The target is a polysaccharide biosynthesis protein from Thermoplasmata.

Target sequence: MKVALLCSWGGHMQQMFELRDAWGKHDYEIITYESERIKGMDEPLIRIFPPWISRLKFLWSLGKAVVKLTFDRPDVLISTGMGMTDIFLFPYCKKILRTYTIYIESAADVCKISGTGAFVRRFSDRFLVKWEELAEEIGAEYKGGVF

Starting minibinder sequence: SSPKEENKEFFKEFLEKHPAKKKEMLAKGIPSYSLTQILYYMLQYIEEKGEESSEEFKEENGGPMSRKDRLIALAIGIILLIIFHAVMFGEPLL

A model of the two together, with the target as the first chain:
């Protein structure tokens, strides 16, 4: 199965790599922002120029990513947070490419995602929030309740 | 309904359809599961649904795209990029 992974570098990328056992067996590619921190990384990368550095370079690099994703369509798109790139790619992949979309709330984004998260949620087939609380509730229903 | 409730119903449906995985999760304790394990089973479920060629799943997630369909999608993508730039930065390219 082909999987596209969206994450900004830093904490969002670290969170994505903590999830490697979930996605690492699939045919994956990582979409992230260009930075010194990703130089020499031995991963299949699609590099997006950050919009806070150059808006035109961001648009150009995002356009190249759109071409790649359109002709090598991912079955699943997973994001731990990539901001404006999420805002564009979630609607495009879900509605135009018909990709299955998963957005994961990170602890680092809890205060930030009220706007971006609300928009991206509309284009997410799965919006993973409060997973620890979810696991406890499911566990209680199966351990202590009548099935 | 909230995203948490939707995820809860999805996960319960998955467990009911996969008794061996349900037994494994109950033996390990669901509160001890990491987000990694939840995502692992979710991706496996998506792969299984695609292999079964479910009409409902195909309708939501599309079927194979022809080269013509990809060219049309690309044209739409470029138009959306121009609009996106204008909306997000308040500055049209034209």
């Amino acid at each position: 199965m082909k999987v596209a992974l969206l994450c900004s570098w830093g904490g969002h990328m670290q969170q994505m790599f903590e999830l490697r056992d979930a996605w690492g067996k699939h045919d994956y590619e990582i979409i992230t922002y260009e930075s010194e921190r990703i130089k020499g990384m031995d991963e299949p990368l699609i590099r997006i120029f950050p919009p806070w550095i150059s808006r035109l370079k961001f648009l150009w690099s995002l356009g190249k990513a759109v071409v790649k994703l359109t002709f090598d369509r991912p079955d699943v798109l997973i994001s731990t947070g990539m901001g404006m790139t999420d805002i564009f790619l979630f609607p495009y992949c879900k509605k135009i490419l018909r990709t299955y979309t998963i957005y994961i709330e990170s602890a680092a984004d809890v205060c930030k995602i009220s706007g971006t998260g609300a928009f991206v949620r509309r284009f997410s087939d799965r919006f993973l929030v409060k997973w620890e609380e979810l696991a406890e509730e499911i566990g209680a229903e199966y351990k202590g309740g009548v099935f | 309904s909230s995203p948490k409730e939707e995820n809860k119903e999805f996960f319960k449906e998955f467990l009911e359809k996969h008794p061996a995985k349900k037994k494994e999760m109950l033996a390990k304790g669901i509160p001890s599961y990491s987000l990694t394990q939840i995502l692992y089973y979710m991706l496996q479920y998506i792969e299984e649904k695609g292999e079964e060629s479910s009409e409902e799943f195909k309708e939501e997630n599309g079927g194979p795209m022809s080269r013509k369909d990809r060219l049309i999608a690309l044209a739409i993508g470029i138009i959306l990029l121009i609009i996106f730039h204008a909306v997000m930065f308040g500055e049209p390219l034209l």

All structures and effects described here come from comparing computed models of the complex, and none is measured.

Round 1 places I76V in the binder and is predicted to give binding equivalent to that of the parent, the best design so far. In helix 4, valine rests against target I96 as isoleucine does, so the extra carbon seems dispensable. The starting design remains the parent, since only improvements are carried forward.

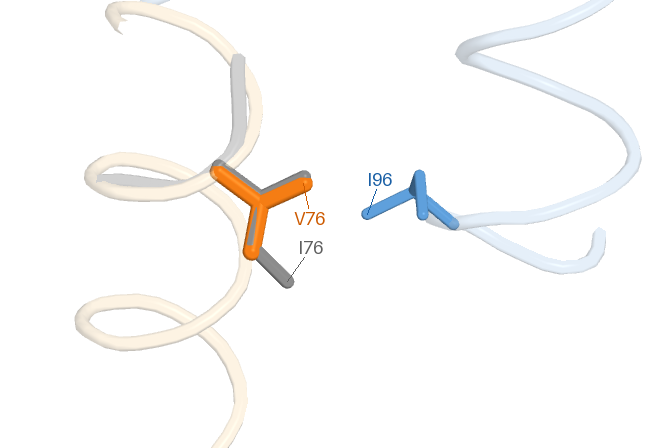
Binder I76V beside target I96, with the old side chain in gray, the new one in orange and the target in blue. Throughout, dashed lines are the polar contacts of just the one model drawn; the text goes by what most predictions agree on, which may be fewer bonds.

Carrying N7H in round 2, the modelled complex appears as stable as the parent. In helix 1, asparagine hydrogen-bonds to the backbone of target F127. Histidine bonds to the backbone of target V129 instead and touches L128, V129 and L134, apparently an even exchange along the same strand.

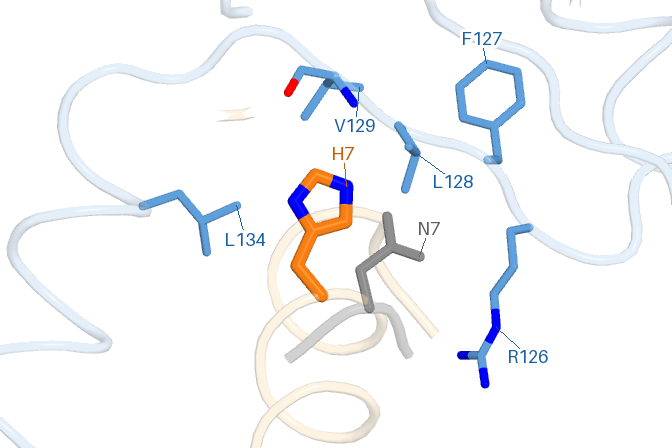
Binder N7H with target R126, F127, L128, V129 and L134.

For K4R+Y40A+M88F in round 3, the prediction is probably no real difference in affinity. Arginine at binder position 4 keeps the salt bridge to target E137 but not that to E133. Alanine at 40 gives up the hydrogen bond to target K25, while phenylalanine at 88 reaches target I87 as well as M84. Small gains and losses may cancel.

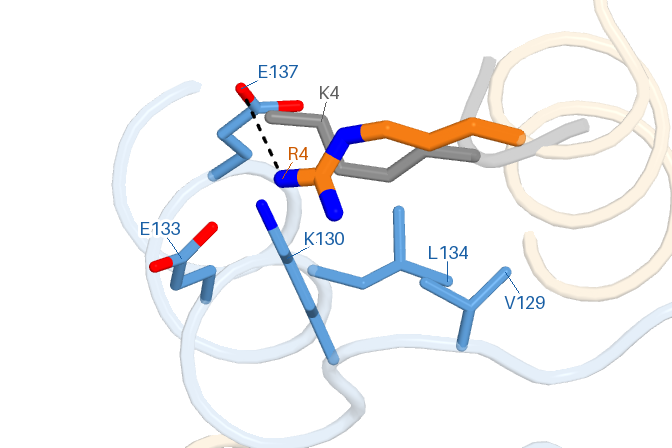
Binder K4R near target E133, L134 and E137.

In round 4, G29D+I46L+E47D is predicted to be neutral with respect to affinity. Binder loop position 29 makes no lasting contact in either form. In helix 3, leucine at 46 keeps target Y100 but loses V76, and aspartate at 47 retains the negative charge and touches target H26 alongside M1.

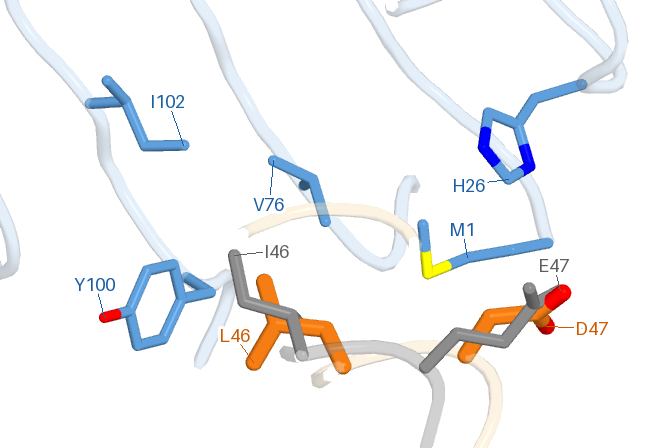
Binder I46L+E47D with target M1, H26, V76 and Y100.

For the K4F+I46F+L71R variant of round 5, predicted binding probably persists unchanged. Phenylalanine at binder position 4 lies against target E133, L134 and E137 without the lysine's salt bridges, and phenylalanine at 46 adds target M1. Arginine at 71 loses the leucine's contact with target F71. Neither that contact nor those bridges appears essential in this combination.

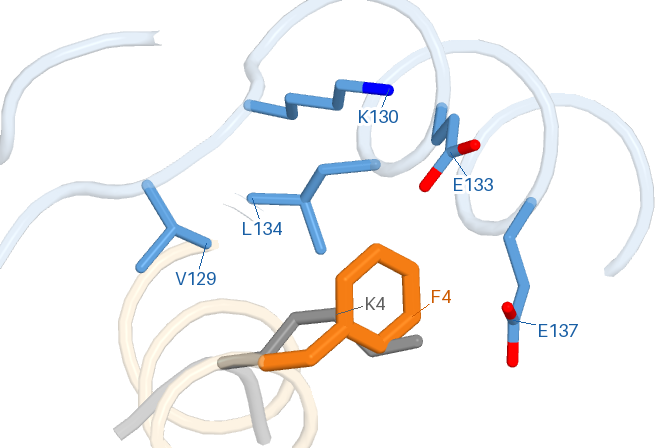
Binder K4F near target E133, L134 and E137.

In round 6, L35P produces computed binding equivalent to the parent's. Leucine touches target L19 and W131, whereas proline touches W131 and E132. The position lies at the beginning of binder helix 3, where a helix accommodates proline most easily, which may explain the tolerance.

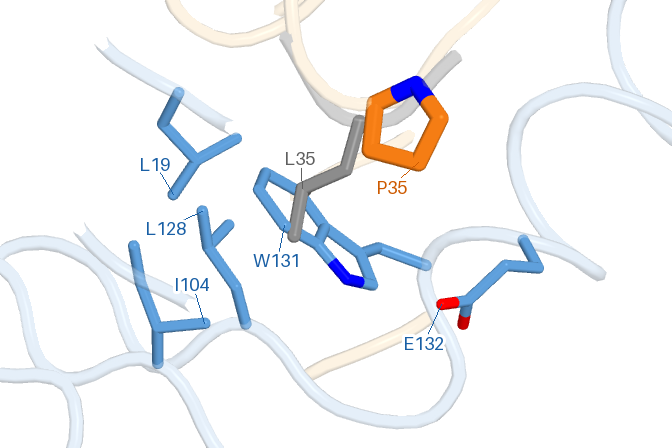
Binder L35P with target L19, W131 and E132.

With L74W in round 7, the modelled complex appears less stable than the parent. Both side chains extend from binder helix 4 onto target V67 and F71, so the contacts do not explain the loss. One possibility is that the bulky indole fits this hydrophobic surface less well than leucine.

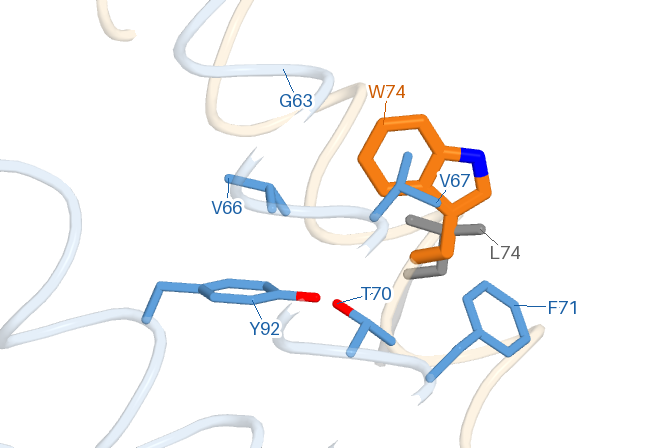
Binder L74W among target V66, V67, T70, F71 and Y92.

The prediction for F10L in round 8 is that affinity probably stays level. Leucine in binder helix 1 leans on target R126 just as phenylalanine does, suggesting that this contact needs no aromatic ring. Elsewhere, binder E6 gains a salt bridge to target R121, and binder K8 loses its bridge to target E137.

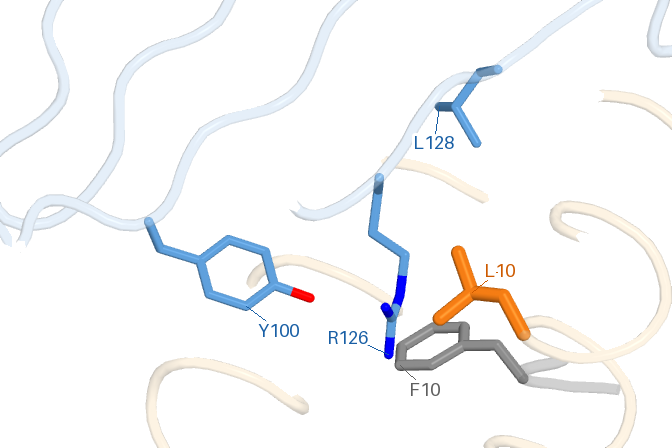
Binder F10L with target Y100, R126 and L128.

In round 9, F11V+R70Y+A73V reduces predicted affinity. Valine at binder position 11 still touches target I138. Tyrosine at 70, however, loses the arginine's hydrogen bonds to the backbone of target T70 and F71, and valine at 73 replaces a backbone hydrogen bond to target Y92 with simple packing. Binder L71, L74 and L80 also shed contacts. This suggests a disturbed helix 4, although no mutation can be blamed individually.

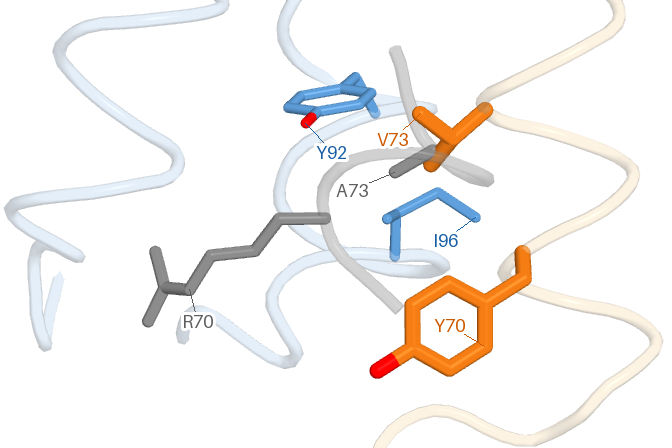
Binder R70Y+A73V near target Y92 and I96, with the old binder superimposed on the new pose.

For E16K+L26F+G29P in round 10, modelled binding probably holds steady. Lysine at binder position 16 trades the glutamate's hydrogen bond to target Y142 for contact with F147. Phenylalanine at 26 keeps target Y142 and adds F147, while proline at 29 forms no stable contact. The aromatic residues at the target's C-terminus seem to accept either arrangement.

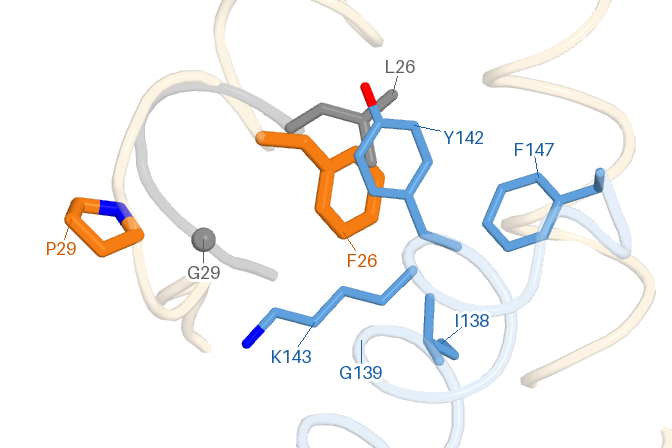
Binder L26F+G29P with target I138, Y142 and F147.

In round 11, F89I gives predicted binding on a par with the parent. Phenylalanine at the end of binder helix 4 covers target R55, F58 and M84, while isoleucine retains only R55. Binder F84 picks up target L62, which may compensate, or the lost contacts may contribute little.

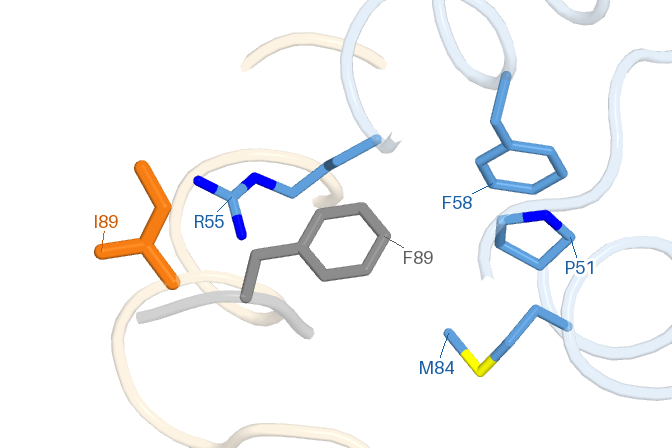
Binder F89I with target P51, R55, F58 and M84.

Carrying L15V+L71F+L74A in round 12, the computed complex appears as stable as the parent. Valine at binder position 15 no longer reaches target Y142, and phenylalanine at 71 preserves contact with the target's own F71. Alanine at 74 leaves target V67 and F71 for T70. Alongside round 7, this hints that position 74 tolerates shrinking better than enlargement, though the accompanying mutations could mask a cost.

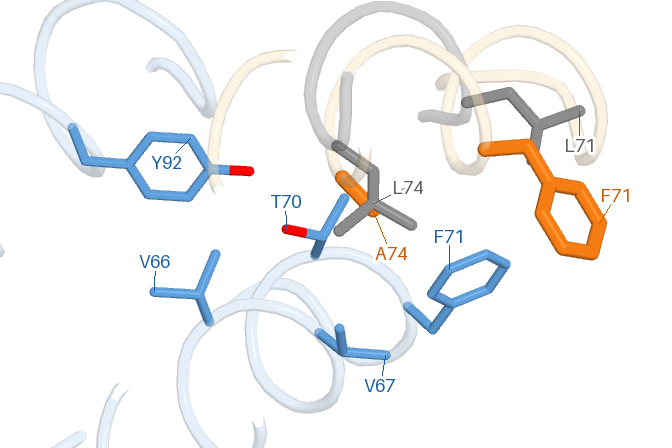
Binder L71F+L74A with target V67, T70 and F71.

For E47L in round 13, the prediction is a probable gain in affinity. Glutamate touches only target M1, whereas leucine also reaches W23, V76 and I78. These residues form a nonpolar patch that plausibly suits a hydrocarbon side chain better than a carboxylate, consistent with the lack of gain from the aspartate-containing variant in round 4. The improvement comes despite binder K4 losing its salt bridges to target E133 and E137. The E47L design becomes the parent.

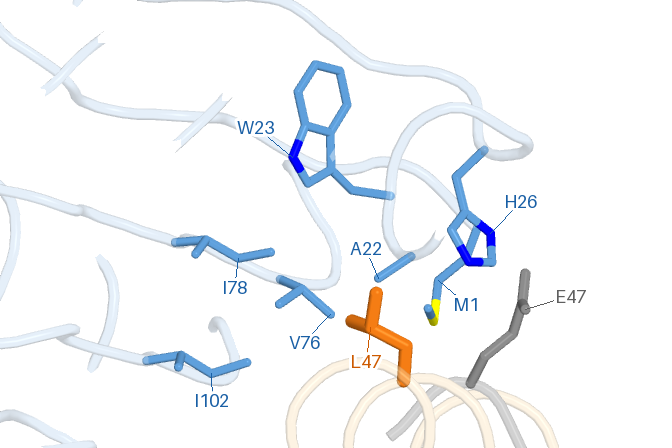
Binder E47L among target M1, W23, V76 and I78, with the old binder superimposed on the new pose.

In round 14, N61Q+L71F+A73F sharply reduces predicted affinity. Binder N61 rests on target R98, but glutamine only grazes D75, R98 and Y100. Phenylalanine at binder position 73 touches target I96 and loses the backbone hydrogen bond to Y92. Binder position 71 still meets target F71, but binder R70 lets go of that residue and sits near the like-charged target R73. Since L71F is tolerated in round 12, crowding at position 73 is a plausible cause, though it is not separated from the other mutations.

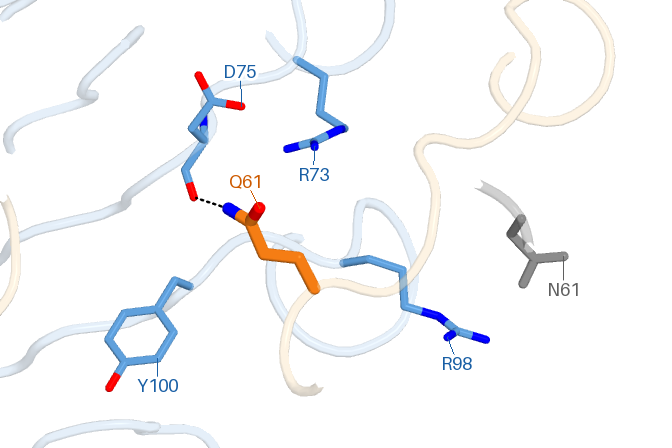
Binder N61Q near target R73, D75, R98 and Y100, with the old binder superimposed on the new pose.

For the I30V+Y40K+F84Y variant of round 15, predicted binding probably deteriorates. Valine at binder position 30 keeps target A135 but exchanges I138 and G139 for E136. Lysine at 40 forms a salt bridge with target D21 and loses A22. Tyrosine at 84 stays among target F58, M84, I87 and F88 and hydrogen-bonds to the M84 backbone. The new polar interactions may not repay the lost packing or the cost of placing a hydroxyl in nonpolar surroundings, but the individual effects are unresolved.

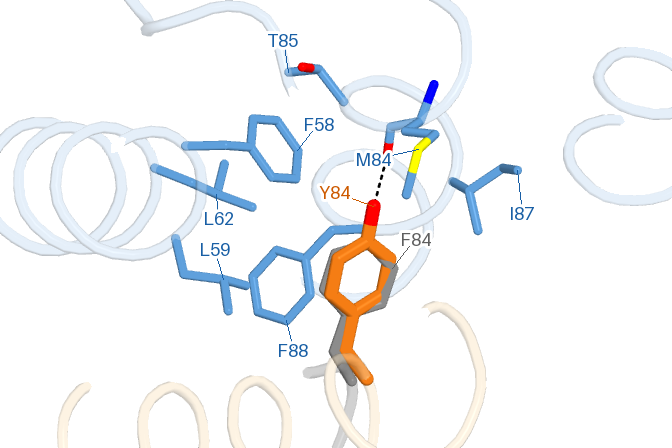
Binder F84Y among target F58, L59, L62, M84, I87 and F88.

In round 16, F11H+K12E+M42R produces much looser predicted binding than the parent. Histidine at binder position 11 keeps target I138 and adds L134, while glutamate at 12 forfeits the salt bridge to target E141 and contact with Y142. Methionine at 42 only brushes target L134; arginine meets target L128 and W131 but brings positive charge close to R126. Binder E6 and N7 also lose polar bonds to the target. Mismatched charges are a likely contributor, with no single mutation isolated.

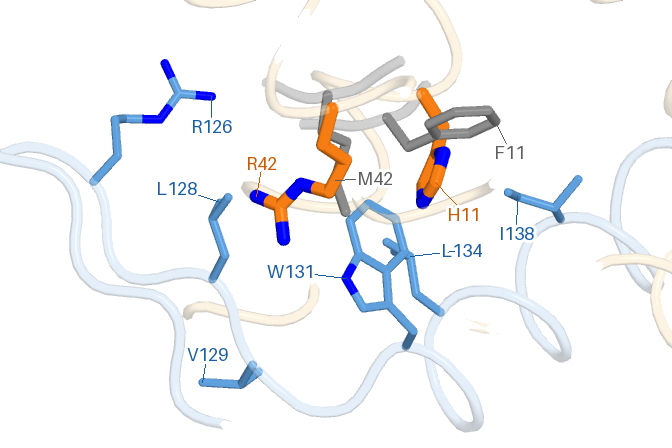
Binder F11H+M42R with target R126, L128, W131, L134 and I138.

With P31I in round 17, the modelled complex appears as stable as the parent. Both residues sit against target E136 from the loop before binder helix 3, so the proline ring seems unnecessary for this contact. The parent continues to carry E47L alone.

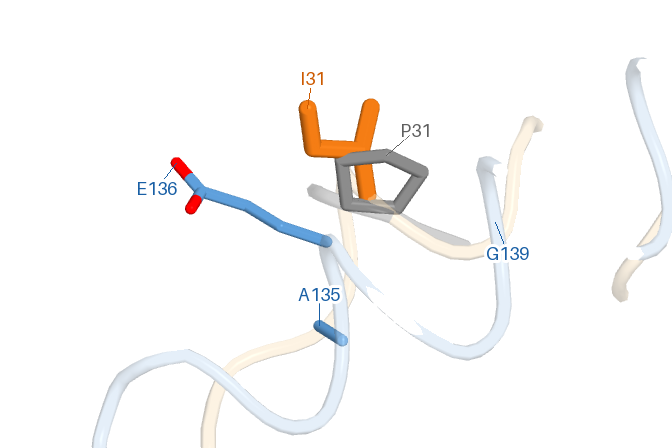
Binder P31I with target A135, E136 and G139.

For L35A+I46A+K49L in round 18, the prediction is probably a large gain in affinity. All three mutations lie in binder helix 3. Alanine at 35 keeps target K130 and exchanges W131 for E132. Alanine at 46 keeps target I102 and R126 while releasing Y100 and L128. Leucine at 49 only skims target Y100, but it replaces a lysine that sits close to the positive charge of target R126. Relief of that repulsion, perhaps with closer seating of the helix on smaller side chains, could explain the gain. The mutations are not tested separately, and all are kept.

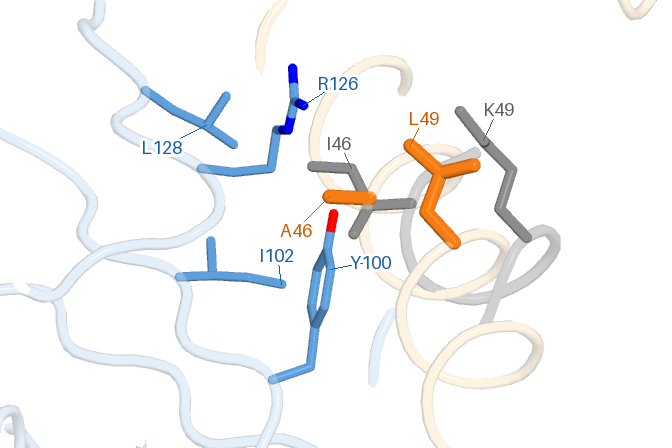
Binder I46A+K49L with target Y100, I102, R126 and L128.

The best design overall is L35A+I46A+E47L+K49L, which is predicted to bind far better than the starting design and has a confidently modelled interface.

Final sequence: SSPKEENKEFFKEFLEKHPAKKKEMLAKGIPSYSATQILYYMLQYALELGEESSEEFKEENGGPMSRKDRLIALAIGIILLIIFHAVMFGEPLL

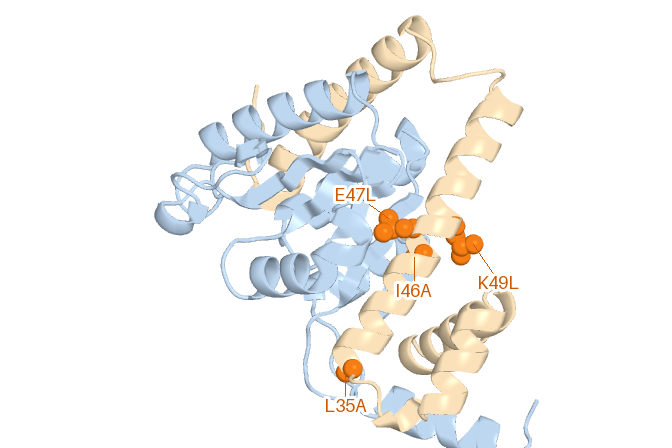
The whole final complex, with the target in pale blue, the binder in pale orange and side chains that differ from the start as orange spheres.

The predictions favor a binder whose helix 3 presents a largely nonpolar face to the target's strands. Binder L39 and L43 cover target L19, I104 and L128, and binder L47 meets the patch around target W23, V76 and I78. Leucine in place of an acid at 47 is the only gain traced to a single mutation. Alanines at 35 and 46 with an uncharged leucine at 49 are favored as a set.

On helix 4, the models favor keeping binder R70 for its hydrogen bond to the backbone of target F71, a small residue at 73 beside target Y92, and a modest aliphatic residue at 74. Binder L80, L81 and F84 supply hydrophobic packing around target F88. On helix 1, binder N7 bonds to the target backbone and binder F11 covers target I138. Binder E6 pairs with target R121, while binder K8 and K12 complement the acidic patch at target E137 and E141. These roles rest mostly on contacts and combined mutations, so they are less certain.

Binder positions 4, 10, 29, 31, 76 and 89 tolerate the replacements tried. The predictions disfavor tryptophan at binder position 74 and, on the evidence of combined mutations, larger residues at 73, loss of arginine at 70, tyrosine at 84, an acid facing target E141, and positive charge at 42 or 49 beside target R126.